User: Which surface of Pseudomonas RNA pyrophosphohydrolase does this antibody Fv cover?

Target: MPGSAKLRARATVICLREGNVLLVRKSGGKWNFPGGAIEQGELPVQAAAREMSEETGLDCEALLELCTLEEGSVLHHIFTTQLFEGAKPAPGNEIVACKWVKRVALKKTQLNPSASALMARALPALMA

Starting design: VH: EVQLVESGGGLVQPGGSLRLSCAASGFTLSDRVIHWVRQAPGKGLEWVASILANVGFISYADSVKGRFTISADTSKNTAYLQMNSLRAEDTAVYYCARLPLRVVNPKRKMRAYWGQGTLVTVSS VL: DIQMTQSPSSLSASVGDRVTITCRASQSIYDNLAWYQQKPGKAPKLLIYSASYLQSGVPSRFSGSRSGTDFTLTISSLQPEDFATYYCQQAYSFPYTFGQGTKVEIK

Co-folded model of the target and the binder:
């Protein structure tokens, strides 16, 4: 379906380590969870793994789809992952920074609107 | 060494309550999905509930929804299953477990961990 | 919800026999299937993950395969210690579901 889709599919990864959540940021942008568009012929879990590698350089050992969320014209597939021990994120592609944020500090972090919506509607305990 | 140790099982009358504990060691429990799986005497395995505490993910089997509450205490590295309004069909050995997820790189060995289980008997 | 239909429910075999146990998923789960062995009074033990990958410490006589939504656990040469009940479990989506089990008895 080239050129236009009424409901786009994206994969989003909630990457956890020792009570911290991994965030990424593009130049001039707000913080977001790693993720991106699911390509034609690609499974949501494959997109999640690919986006993690492209944006952070991290290889996922395994992924769990936690839920889906329709937000506007986008269907978000929300995953969590377990990281390979000793792996460290490094910004890639359009990402200029990666950081680990304590779960309890996420409310105070300048998240982009889609990340805020995911927390509020899909994973409200991240707000606690 | 990763370990999961259940406790809190026992004999209870129908309509009663019990709280099960799953004490974890060797990993940070709140960073991992923890499952409760039960097995009635002579029967197969039945998934009951799961929690991923650090993202607030919780899921319940339909058979226990509204009666059981899964929770975690990060400071004690322990998950809990509060069981209310118990019925005879809730009689089972209750295991806490880390189970395989969707594997992206199967060359890396997947691990599963089970406790030894705690028996809950619901009878008059 | 994803139903896992496991067969047979029980079987008897002699030491050295090739044993095959099957699970069918009610919808596609791709390779997201695990096989467990459970002995009486013990917790389940993971044998196979991702349909075909052997867990560390599991003897090479165990193998798993997938054809569409049909999954197979094979024991190439049954040993006395393989007397147990075997379960499949889909790891694709909640609610997680198990097959009903296959009891393997040694003649």
């Amino acid at each position: 379906m080239p050129g236009s889709a009424k409901l786009r599919a994206r994969a989003t990864v909630i990457c956890l380590r020792e009570g911290n959540v991994l965030l990424v940021r593009k130049s001039g942008g707000k913080w977001n969870f790693p993720g991106g568009a699911i390509e034609q012929g690609e499974l949501p879990v494959q997109a999640a793994a690919r986006e993690m590698s492209e944006e952070t350089g991290l290889d996922c050992e395994a992924l769990l789809e936690l839920c889906t969320l329709e937000e506007g014209s986008v269907l978000h597939h929300i995953f969590t992952t377990q990281l390979f021990e000793g792996a460290k994120p490094a910004p890639g592609n359009e990402i200029v920074a990666c950081k680990w944020v304590k779960r309890v500090a996420l409310k105070k972090t300048q998240l982009n609107p889609s990340a805020s919506a995911l927390m509020a509607r899909a994973l409200p305990a991240l707000m606690a | 060494e990763v370990q999961l140790v259940e406790s809190g099982g026992g004999l209870v009358q129908p309509g009663g309550s019990l709280r099960l504990s799953c004490a974890a060691s060797g990993f940070t429990l709140s960073d991992r999905v923890i499952h409760w799986v039960r097995q009635a005497p002579g029967k197969g395995l039945e998934w009951v509930a799961s929690i991923l505490a650090n993202v607030g993910f919780i899921s319940y089997a339909d058979s226990v929804k509204g009666r059981f509450t899964i929770s975690a205490d990060t400071s004690k590295n322990t998950a809990y299953l509060q069981m209310n309004s118990l019925r005879a069909e809730d009689t089972a050995v209750y295991y806490c477990a880390r189970l395989p997820l969707r594997v992206v790189n199967p060359k890396r060995k997947m691990r599963a961990y089970w406790g030894q289980g705690t028996l809950v008997t619901v009878s008059s | 919800d994803i139903q896992m239909t496991q067969s047979p429910s029980s079987l008897s075999a002699s030491v050295g026999d090739r044993v095959t146990i099957t699970c069918r998923a009610s919808q596609s789960i791709y390779d997201n299937l695990a096989w467990y062995q459970q002995k009486p009074g013990k917790a389940p033990k993971l044998l196979i993950y991702s349909a075909s990958y052997l867990q560390s410490g599991v003897p090479s006589r165990f193998s798993g395969s997938r054809s569409g939504t049909d999954f197979t656990l094979t024991i190439s040469s049954l040993q006395p210690e393989d007397f147990a009940t075997y379960y499949c479990q889909q790891a694709y989506s909640f609610p997680y579901t198990f097959g009903q089990g296959t009891k393997v008895e040694i003649k």

Model: It covers strands bearing target L16, L63, L64, L66 and Q82, bordered by acidic residues, mostly using its heavy chain. Numbering is sequential along each chain, and binder residues are always marked heavy or light. All structures and binding effects here are computed predictions, not laboratory measurements.

User: What does light Y30F do?

Model: Light Y30, in CDR-L1, rests against target L43. The edit is predicted to be harmless but brings no gain, so it is not kept. Phenylalanine also reaches L43, suggesting the hydroxyl is dispensable.

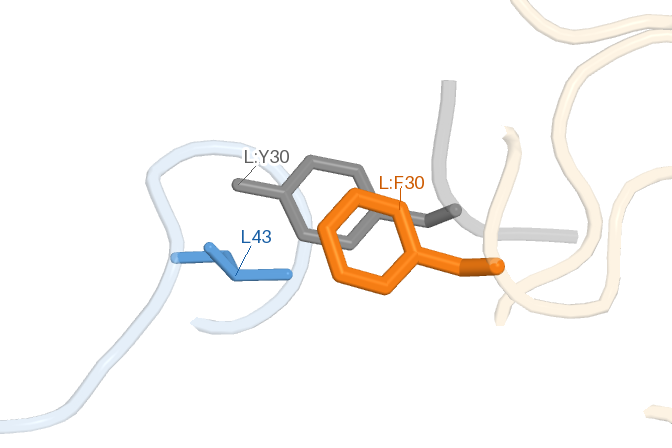
Light Y30F beside target L43, with the old side chain gray, the new one orange and target residues blue. Each close-up shows one of several predicted models, with close polar atoms joined by dashes; the text goes by what most predictions agree on, which may be fewer bonds.

User: And heavy R108K?

Model: Heavy R108, in CDR-H3, forms a salt bridge with target D59 and touches F84. Predicted binding is essentially unchanged, and arginine stays. Lysine keeps only the F84 contact, so that particular bridge appears unnecessary.

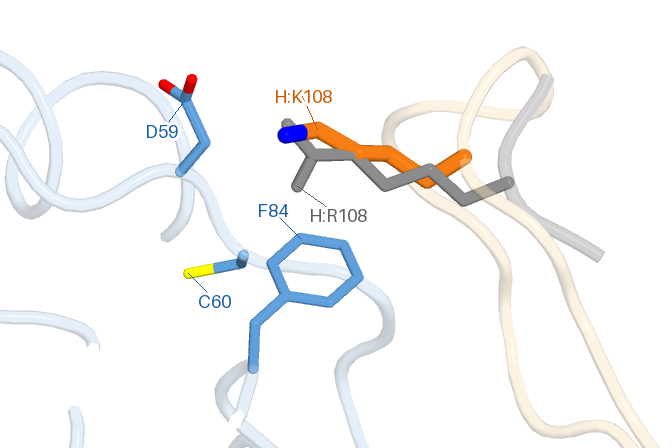
Heavy R108K with target D59, C60 and F84.

User: What about heavy M110L?

Model: Heavy M110, in CDR-H3, only grazes target A62. The edit is predicted to stabilize the complex, making this the best design so far. Leucine meets target E61, while heavy V55 gains target L66 and heavy V104 gains target C60. The branched, less flexible side chain may seat the loop better.

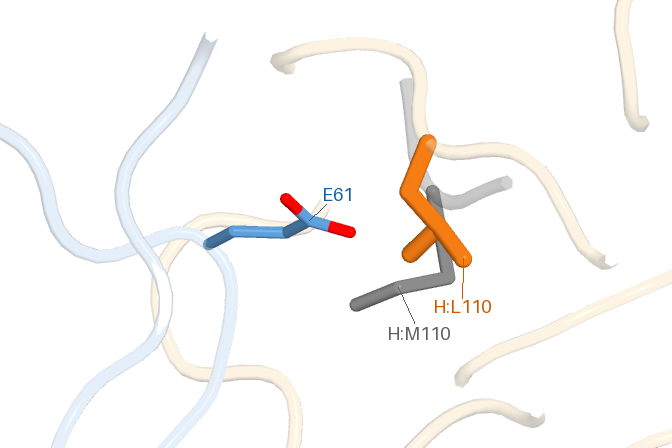
Heavy M110L near target E61, with the old binder laid onto the new pose.

User: Building on that, heavy D31Y?

Model: Heavy D31, in CDR-H1, lies against target R17 and hydrogen-bonds to the E18 backbone. Predicted binding is weaker. Tyrosine merely brushes these residues, and contacts with target L16, L66 and E61 are lost elsewhere. A small acidic residue probably fits beside R17 better than a bulky ring.

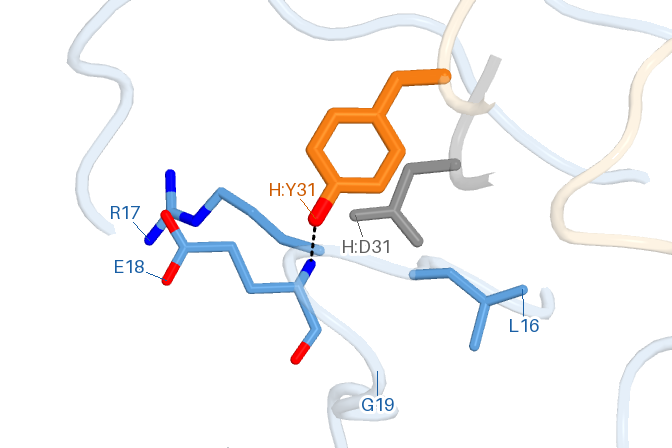
Heavy D31Y with target R17 and E18.

User: How does heavy R32Y fare?

Model: Heavy R32, in CDR-H1, makes a salt bridge with target E61 and hydrogen bonds with Q82 and the L83 backbone. The edit is expected to reduce affinity. Tyrosine still touches Q82 but loses those polar links, which new contacts elsewhere apparently cannot replace.

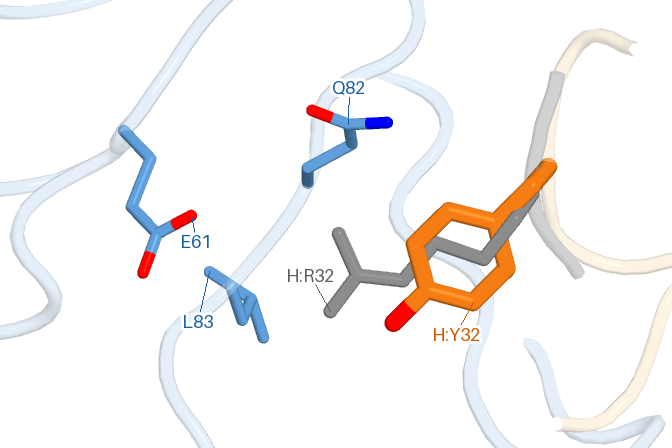
Heavy R32Y with target E61, Q82 and L83.

User: What happens with heavy R108Y?

Model: Heavy R108 still pairs with target D59 and contacts F84. The predicted effect is negative. Tyrosine hydrogen-bonds to D59 and touches E61 and F84, but heavy R32 loses its bridge to E61. Since lysine is tolerated, a flexible, positive side chain seems to suit this acidic patch.

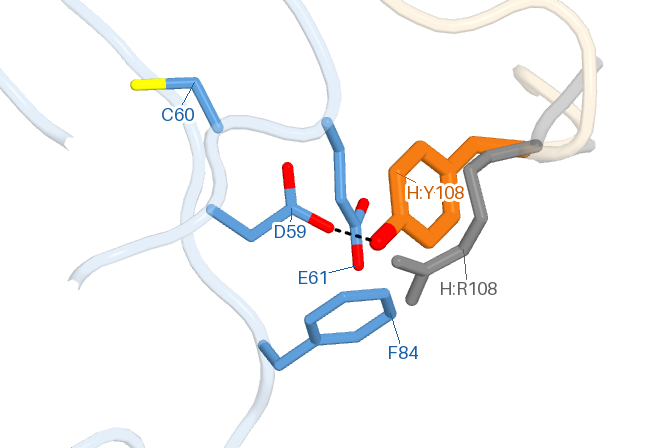
Heavy R108Y near target D59, E61 and F84, with the old binder laid onto the new pose.

User: And heavy V104Y?

Model: Heavy V104, in CDR-H3, nestles against target A49, C60 and L63. The predicted effect is neutral, so valine stays. Tyrosine retains only A49, and heavy R102 loses its backbone hydrogen bond to target L63. The contacts do not explain why these losses are tolerated.

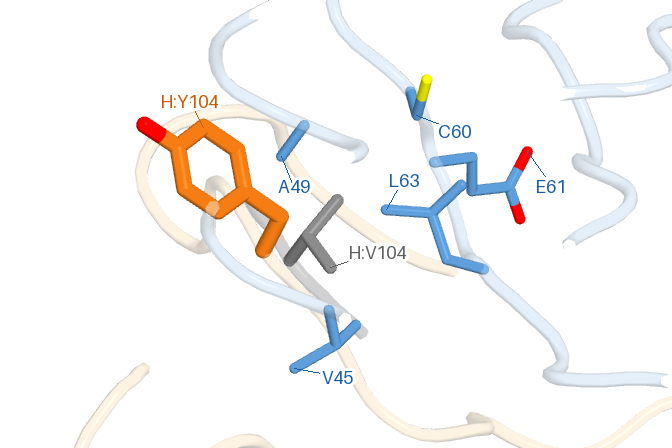
Heavy V104Y with target A49, C60 and L63.

User: What does heavy F57R do?

Model: Heavy F57, in CDR-H2, lies across target L64 and L66. The edit is expected to enhance affinity and joins heavy M110L in the best design so far. Arginine hydrogen-bonds to the target E65 backbone. Reaching that polar group may outweigh the hydrophobic contacts lost here and at target L16 and A49.

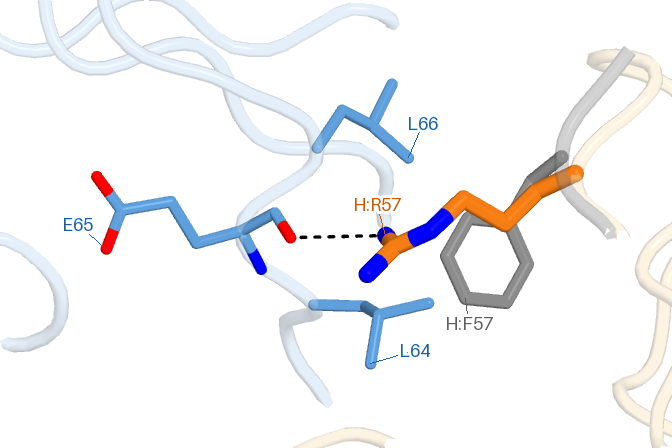
Heavy F57R with target L64, E65 and L66.

User: From there, light Y30L?

Model: Light Y30 still leans on target L43. This edit is predicted to be harmful. Leucine finds no lasting contact, so hydrophobicity alone seems insufficient without the reach of a ring.

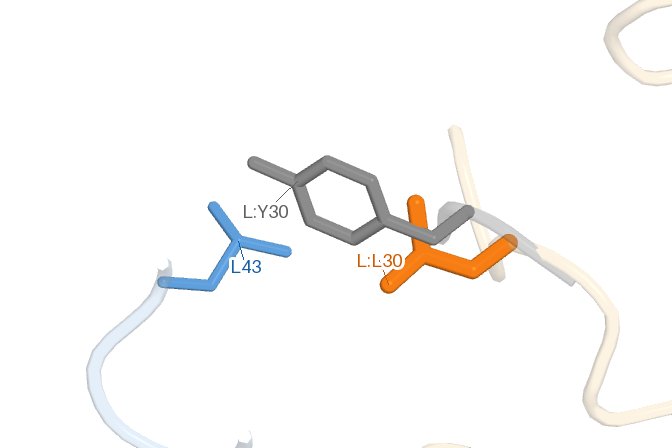
Light Y30L beside target L43.

User: And light Y30N?

Model: This replaces the same tyrosine against target L43, and predicted binding is weaker. Asparagine also fails to hold a contact. With phenylalanine tolerated and both shorter residues disfavored, the position appears to prefer an aromatic side chain.

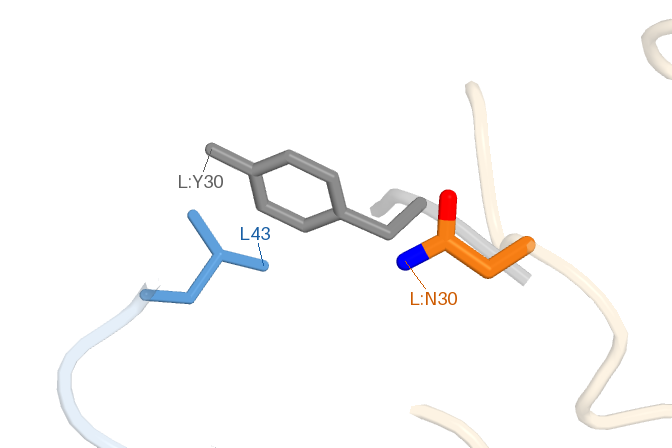
Light Y30N beside target L43.

User: What about light F94A?

Model: Light F94, in CDR-L3, touches target L64 in the starting design but has no consistent contact in the best design so far. The edit is predicted to destabilize the complex greatly. The variant cannot be placed reliably on the target. The ring may support neighboring loops, though direct contacts offer no explanation.

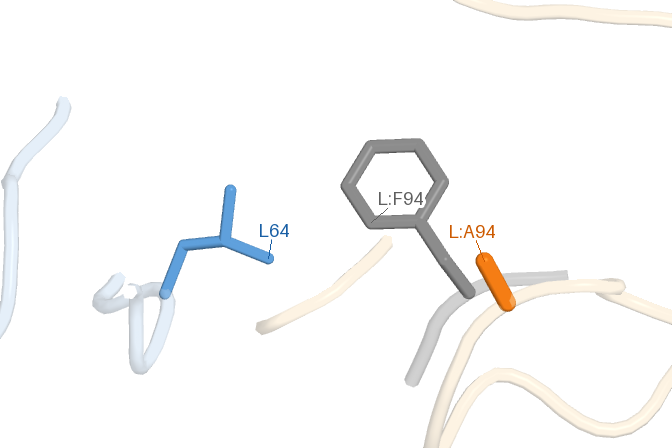
Light F94A near target L64, with the variant laid onto the earlier design's pose.

User: How does heavy N54L fare?

Model: Heavy N54, in CDR-H2, touches target L16, and its backbone hydrogen-bonds to target R103. Predicted binding is much weaker. Leucine contacts target L16, G19 and R103, but the hydrogen bond disappears. Asparagine may favor a loop shape that presents the backbone for that bond.

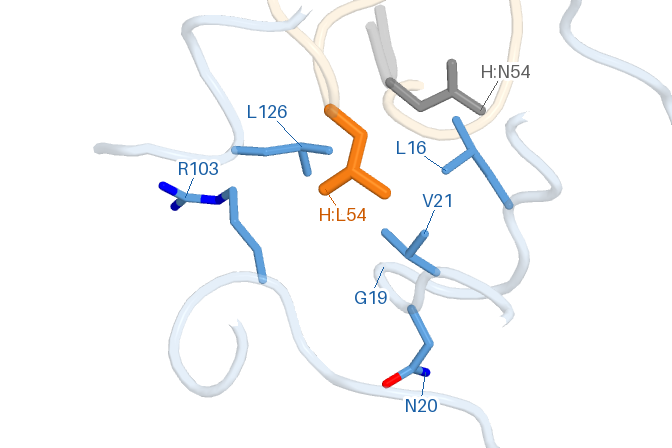
Heavy N54L with target L16, G19 and R103.

User: And heavy R32H?

Model: Heavy R32 now pairs with target E61 and lies against Q82. The predicted effect is strongly negative. Histidine, shorter and mostly uncharged, keeps Q82 but loses the salt bridge, as tyrosine does. Both variants suggest that arginine's charge and reach matter.

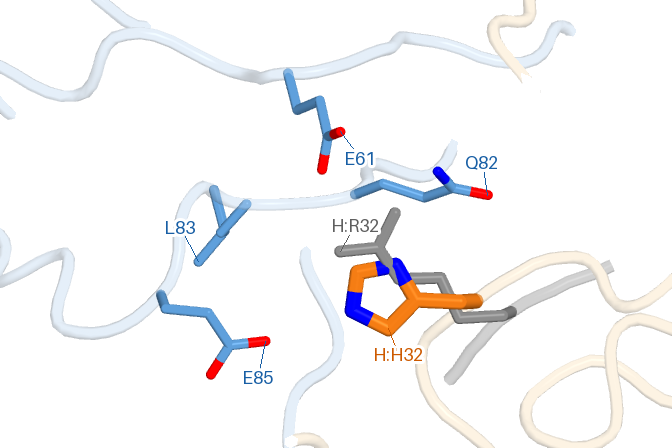
Heavy R32H with target E61, Q82, L83 and E85.

User: What happens with heavy L52Q?

Model: Heavy L52, in CDR-H2, only skims target L64 and T80. The edit is expected to reduce affinity sharply. No dependable bound arrangement emerges, so the cause is uncertain. A polar amide may be poorly accommodated beside this hydrophobic surface.

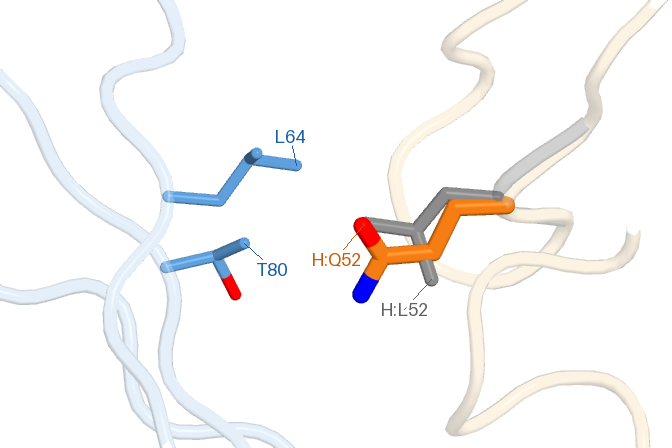
Heavy L52Q near target L64 and T80, with the variant laid onto the earlier design's pose.

User: And heavy V33A?

Model: Heavy V33, in CDR-H1, hydrogen-bonds through its backbone to target Q82. The edit is predicted to be very harmful, and the variant's position on the target is unresolved. Alanine has the same backbone groups, so valine's bulk may be what holds them in place.

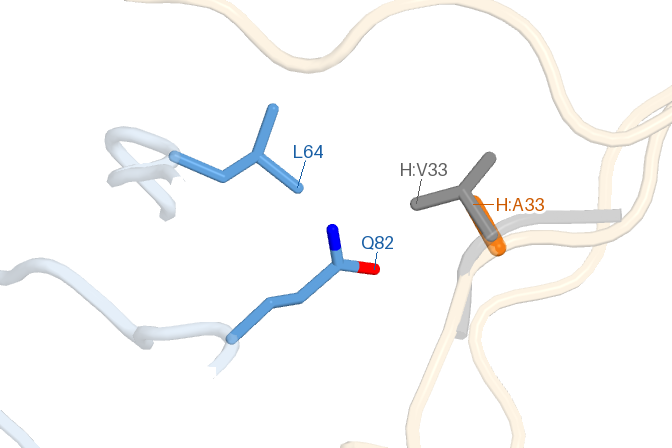
Heavy V33A near target L64 and Q82, with the variant laid onto the earlier design's pose.

User: What does light Y96L do?

Model: Light Y96, in CDR-L3, has only glancing contact with target L64. Predicted binding is stronger, and this variant becomes the best design so far. Leucine has no persistent target contact, but heavy R57 now touches target L66 and bonds to its backbone, while heavy R102 gains target L64. The smaller residue may let the heavy loops settle closer.

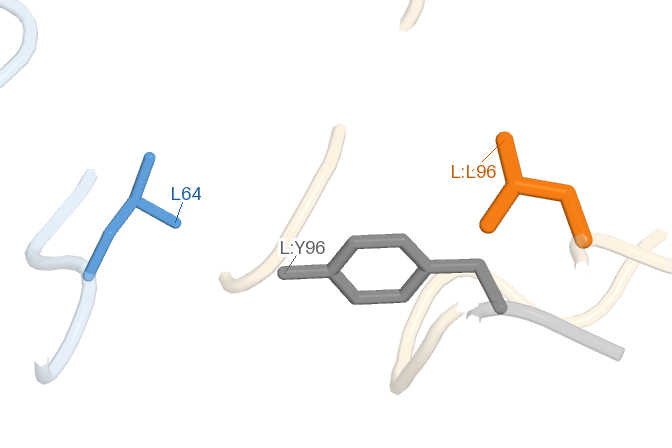
Light Y96L near target L64.

User: What about heavy D31Y on this background?

Model: Heavy D31 still touches target R17 and bonds to the E18 backbone. The edit is predicted to destabilize the complex severely. Tyrosine preserves both interactions, but heavy T28 loses target E18, heavy R57 no longer rests on target L66, and heavy R98 loses its salt bridge with target E85. On both backgrounds, the ring seems to disturb the wider interface.

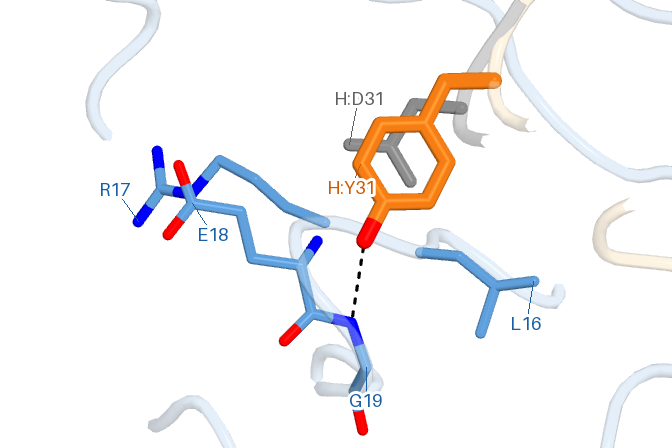
Heavy D31Y with target L16, R17, E18 and G19.

User: Which design is best overall?

Model: It carries heavy M110L, heavy F57R and light Y96L. Its predicted binding is much stronger than the starting design's, and its interface is modelled with confidence.

Final design: VH: EVQLVESGGGLVQPGGSLRLSCAASGFTLSDRVIHWVRQAPGKGLEWVASILANVGRISYADSVKGRFTISADTSKNTAYLQMNSLRAEDTAVYYCARLPLRVVNPKRKLRAYWGQGTLVTVSS VL: DIQMTQSPSSLSASVGDRVTITCRASQSIYDNLAWYQQKPGKAPKLLIYSASYLQSGVPSRFSGSRSGTDFTLTISSLQPEDFATYYCQQAYSFPLTFGQGTKVEIK

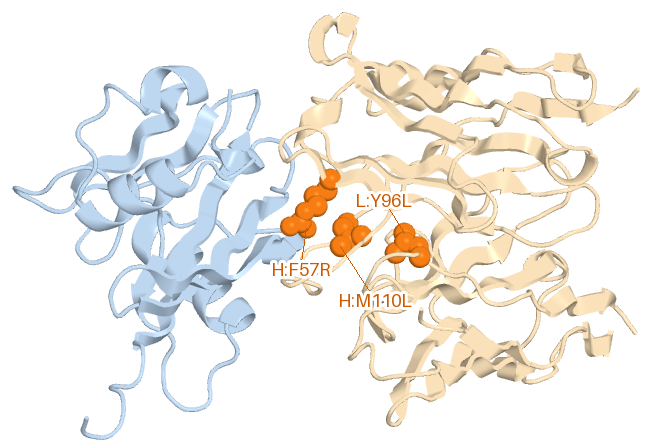
The final complex, with the target pale blue, the binder pale orange and the changed side chains as orange spheres.

User: What does this target want from a binder?

Model: The predictions favor hydrophobic cover over the strands, anchored by backbone hydrogen bonds. Heavy V55 and L101 cover target L66 and L64, while heavy R102 and V104 pair backbone to backbone with target L63 and E61. They also favor positive charge facing the acidic border, where heavy R32 bridges target E61 and E85, and heavy R98 shares E85.

The preferred side chains are arginine at heavy 32 and 57, arginine or lysine at heavy 108, aspartate at heavy 31, asparagine at heavy 54, leucine at heavy 110 and light 96, and an aromatic ring at light 30. The predictions argue against tyrosine at heavy 31, 32 or 108, against trimming heavy V33 or light F94 to alanine, and against a polar amide in place of heavy L52. Even a side chain with little target contact can matter greatly to predicted binding.